The surface that this nanobody covers on HspQ, a heat shock protein from an Omnitrophica bacterium, is built from strands and the loops and short helices around them. It mixes acidic, basic, aromatic and aliphatic side chains. All structures and binding outcomes described here are computational estimates, and none has been measured.

The target sequence is: MNGKKVSNFKFEVGQIIFHKRYKYRGVIFDRDPACKADESWYQKNQTQPDRKQPWYHVLVHDAAHTTYVAESNLEPDDTGEPVRHPILPRIFKSFVNNRYYHQSMN

The starting nanobody is: DVQLVESGGGLVQPGGSLRLSCAASESIAGVVLMAWYRQGPGEQRELVAVISKEGGTDYADSVKGRFTISRDNAKNMVYLLMSNLRPEDTAVYYCNRIGPGPWGQGTQVTVSS

Residues are numbered sequentially along each chain, with no antibody numbering scheme. Every edit is to the nanobody, and each variant is compared with the baseline, the best design up to that point.

What happens with L33M in CDR1? The leucine rests against the target's F29 and I91. The swap is predicted to be tolerated, with no real gain, so leucine stays. Methionine keeps I91 but loses F29, and its similar size and nonpolar character probably make it an adequate substitute.

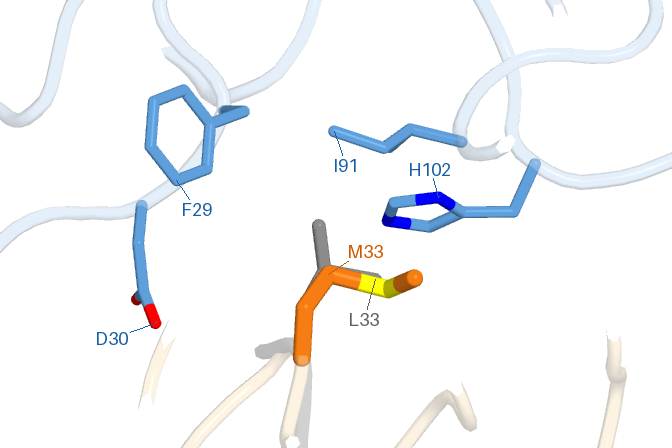
L33M is shown with the old side chain in gray, the new one in orange and the target's F29, D30, I91 and H102 in blue. These views use one predicted model apiece and draw its polar contacts as dashes; the discussion ignores those that don't recur across predictions.

How does V32R fare next door? This valine lies against the target's D30 and hydrogen-bonds to it through the backbone. The variant is less likely to bind, by the model, and is dropped. It yields no reliable bound structure, so any reason is tentative: arginine might seem a natural partner for aspartate, but it may be too long for this spot.

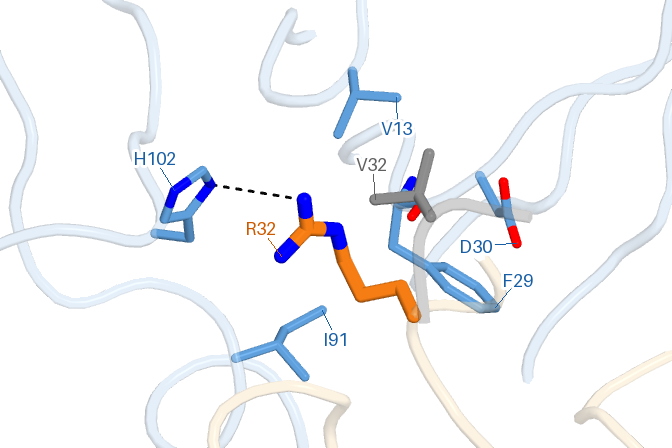
V32R is shown with the target's V13, F29, D30, I91 and H102.

What does E54N do in CDR2? The glutamate only grazes the target's H102 and Q103. The calculation is indifferent, and the baseline stands. Asparagine makes similarly faint contact with I91 and H102, suggesting that this charge matters little. Elsewhere, the nanobody's T57 gains a backbone hydrogen bond to the target's R90, while its D58 loses a salt bridge to that arginine.

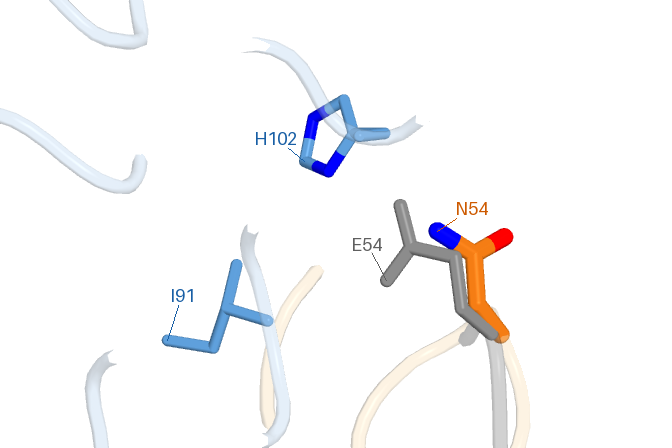
E54N is shown near the target's I91 and H102, with the old binder laid onto the new pose.

What comes of I98M in CDR3? The isoleucine sits against the target's F29. This edit is favored by the calculation and enters the baseline. Methionine keeps F29, reaches I87 and forms a backbone hydrogen bond to T66. Its unbranched, flexible chain may follow this nonpolar patch more easily than isoleucine can.

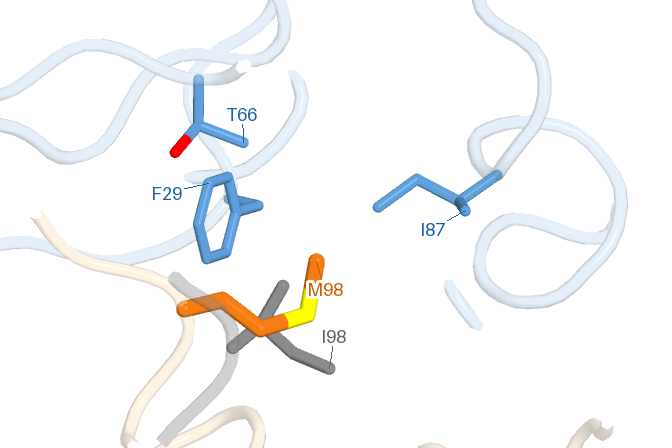
I98M is shown with the target's F29, T66 and I87.

How does the interface respond to V50F? This CDR2 valine touches the target's I91. The model finds the variant about as likely to bind as the baseline, so it is not kept. The ring spreads across I87, R90 and I91, but the extra contact brings no predicted benefit.

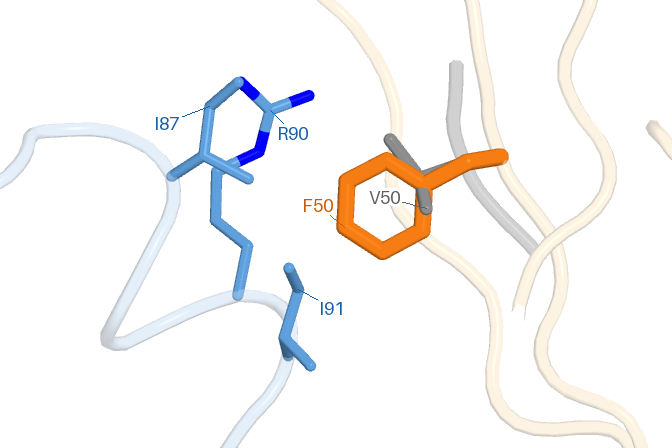
V50F is shown with the target's I87, R90 and I91.

What about L33D? Here the leucine that lies against the target's F29 and I91 becomes a short acid. The edit is predicted to be severely damaging and is discarded. The model cannot place the nanobody with confidence. Since methionine is tolerated here, the likely problem is the cost of burying a charge against nonpolar side chains.

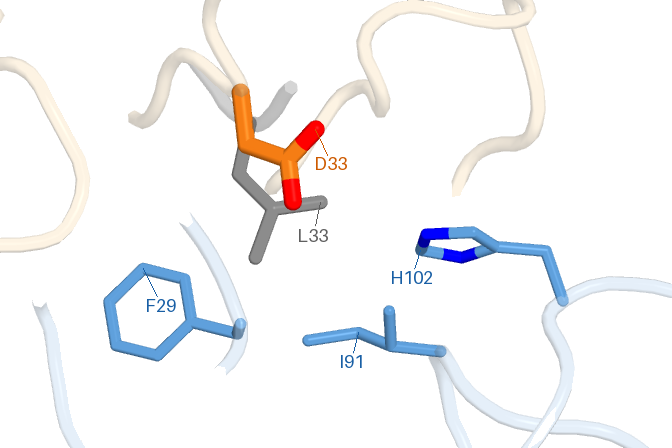
L33D is shown near the target's F29, I91 and H102, with the variant laid onto the earlier design's pose.

Where does V50I lead? It adds one carbon to the valine that touches the target's I91. The prediction hardly moves, and valine remains. Isoleucine contacts R90 in place of I91. Together with the phenylalanine result, this suggests that the position accepts nonpolar side chains of quite different sizes.

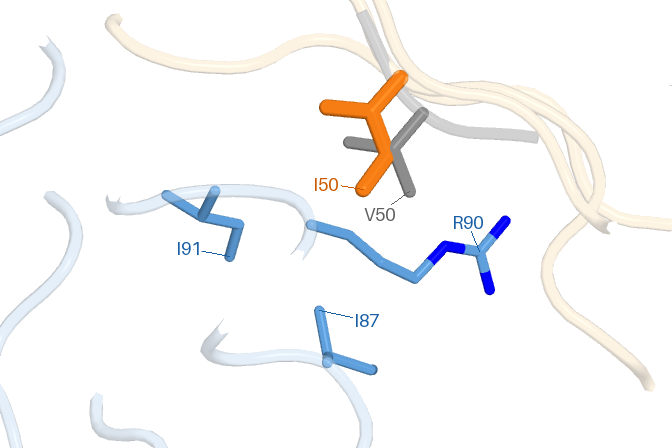
V50I is shown with the target's I87, R90 and I91.

What is the effect of G99M in CDR3? The glycine, with no side chain, only brushes the target's H57. The variant is far more likely to bind, by the model, and becomes the baseline. Methionine lies against K36, A37, H57 and Y68, apparently filling a space that glycine leaves empty. The rest of the nanobody adjusts too: L33 and V50 reach the target's I87, S52 hydrogen-bonds to the backbone of R90, and D58 loses its close contact with R90.

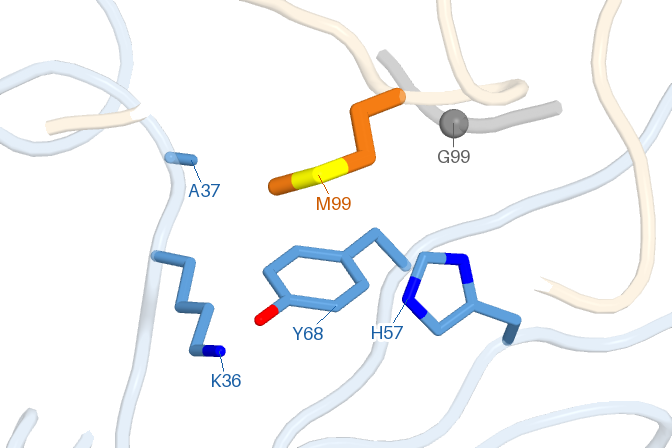
G99M is shown with the target's K36, A37, H57 and Y68.

How does V32Y compare? In the current baseline, the valine touches the target's F29 and D30 and keeps its backbone bond to D30. The calculation strongly disfavors the edit, so it is set aside. Tyrosine retains those contacts and adds V13, and the nanobody's D58 returns to the target's R90. However, the nanobody's S52 and T57 lose their hydrogen bonds to R90, and its L33 leaves I87. As may be true of arginine here, a large side chain seems to disturb the wider fit.

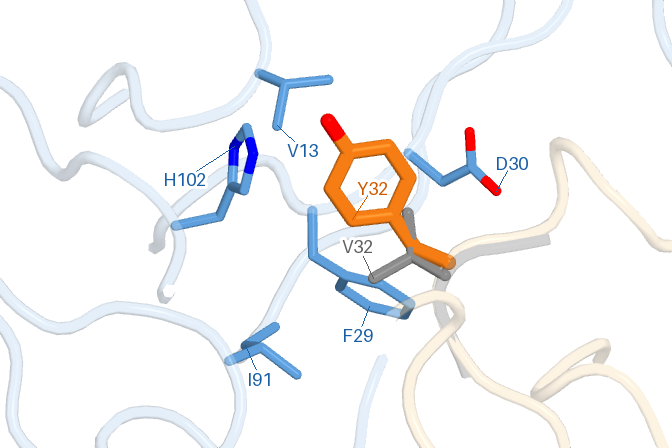
V32Y is shown with the target's V13, F29, D30, I91 and H102.

What follows from M99W? The methionine spans the target's K36, A37, H57 and Y68. Replacing it is predicted to be very damaging, and methionine stays. Tryptophan keeps only Y68, probably because its broad, rigid ring cannot enter the space that a slender chain occupies. The nanobody's S52 also loses its bond to the target's R90, and small gains elsewhere, including a backbone bond from its M98 to T66, evidently do not compensate.

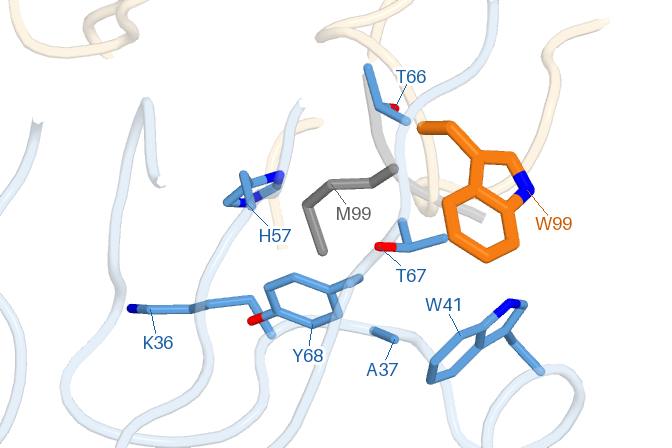
M99W is shown with the target's K36, A37, W41, H57, T66, T67 and Y68.

What does D58Y bring to CDR2? The aspartate forms salt bridges with the target's R90 and K93 in the starting design, but by now it only skims P86, I87 and R90. The edit is predicted to be advantageous and is carried forward. Tyrosine settles against P86 and I87, a nonpolar surface that plausibly suits a ring better than a carboxylate. The nanobody's M98 gains contact with the target's I87 as L33 loses it, and its S52 trades the bond to R90 for contact with I91.

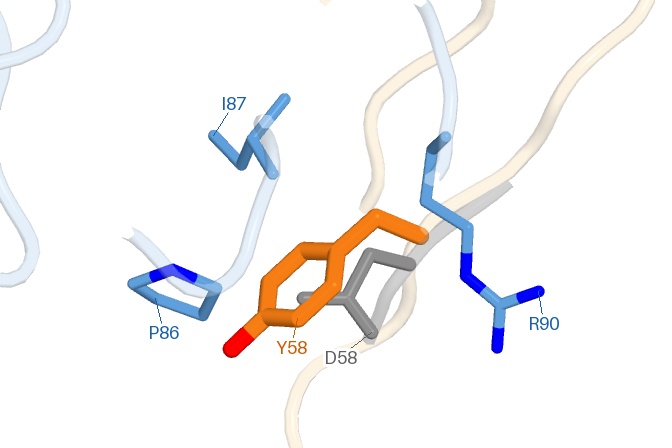
D58Y is shown with the target's P86, I87 and R90.

How does G30R play out in CDR1? The glycine makes only glancing contact with the target's D30. The calculation neither favors nor disfavors the variant, and it is not adopted. Arginine stays just as peripheral and forms no salt bridge, so its charge seems to go unused.

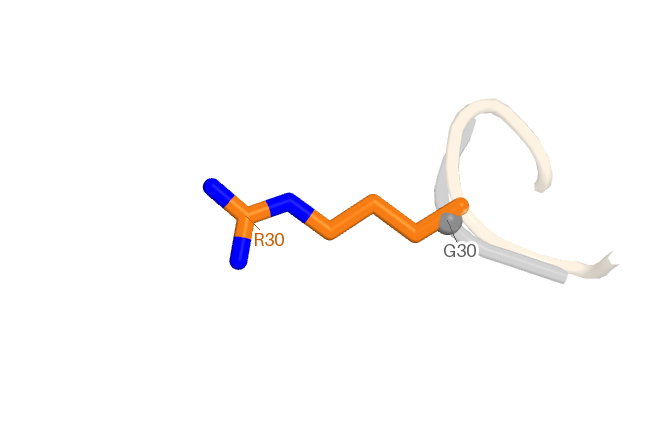
G30R is shown with no target residue close enough to be drawn.

What changes with Y58W? The tyrosine covers the target's P86 and I87. The edit is predicted to be tolerated without improving matters, so tyrosine is retained. Tryptophan keeps both partners and adds R90, while the nanobody's M98 loses I87. Either aromatic ring appears able to serve this patch.

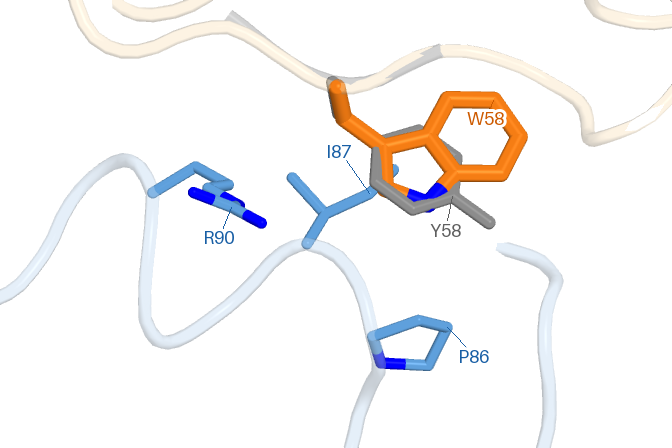
Y58W is shown with the target's P86, I87 and R90.

What is the result of T57L? This CDR2 threonine has a backbone hydrogen bond to the target's R90. By the model, the likelihood of binding is essentially unchanged, and the baseline holds. Leucine only grazes R90 and the bond disappears, which suggests that the interface does not depend on it.

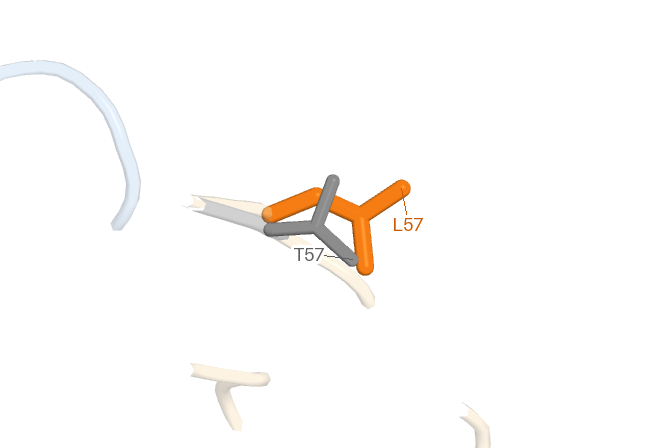
T57L is shown with no target residue close enough to be drawn.

How is V32I received? The valine still lies against the target's F29 and D30, with its backbone bond to D30. The calculation treats the two designs as about equal, and valine stays. Isoleucine preserves these interactions, and the nanobody's P100 gains contact with the target's A37. A compact, branched side chain seems to fit where arginine and tyrosine do not.

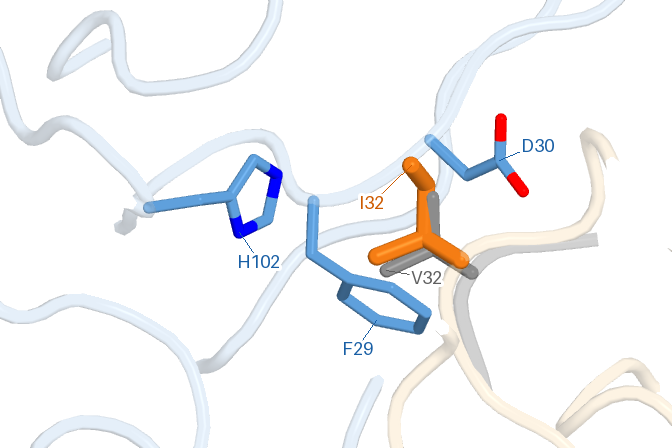
V32I is shown with the target's F29, D30 and H102.

And what of V31I? This CDR1 valine has only marginal contact with the target's D30. The edit is predicted to be neutral and is left out. Isoleucine comes no closer, so the added carbon probably has nothing to engage.

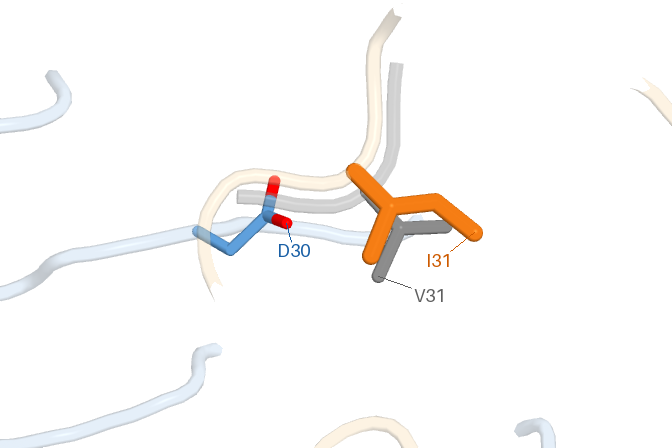
V31I is shown with the target's D30.

The best design overall carries D58Y/I98M/G99M. By the model, it is far more likely to bind than the starting nanobody, and its interface is predicted with confidence.

Its sequence is: DVQLVESGGGLVQPGGSLRLSCAASESIAGVVLMAWYRQGPGEQRELVAVISKEGGTYYADSVKGRFTISRDNAKNMVYLLMSNLRPEDTAVYYCNRMMPGPWGQGTQVTVSS

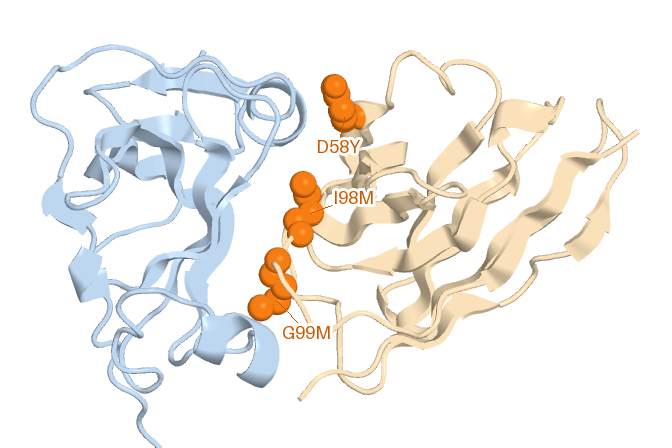
The final complex is shown with the target in pale blue, the binder in pale orange and the side chains that differ from the start as orange spheres.

For this target, the predictions favor close nonpolar contact around a charged anchor. That anchor is the nanobody's R97, which forms salt bridges with the target's D30 and D32 and a hydrogen bond to H57, although no variant tests it. The largest gain comes at position 99, where slender, flexible methionine lies against the target's K36, A37, H57 and Y68, while the neighboring P100 meets W41 and Y68. Methionine is also preferred to isoleucine at 98, and an aromatic ring at 58 suits the target's P86 and I87. In CDR1, the calculation favors a compact branched residue at 32, beside the target's F29 and D30, and leucine or methionine at 33, against its I91.

The predictions argue against an acid at 33, long or bulky side chains at 32, and glycine or tryptophan at 99. The edits tried at 30, 31, 50, 54 and 57 make little difference. As V50F and V32Y suggest, touching more of the target does not by itself raise the predicted chance of binding.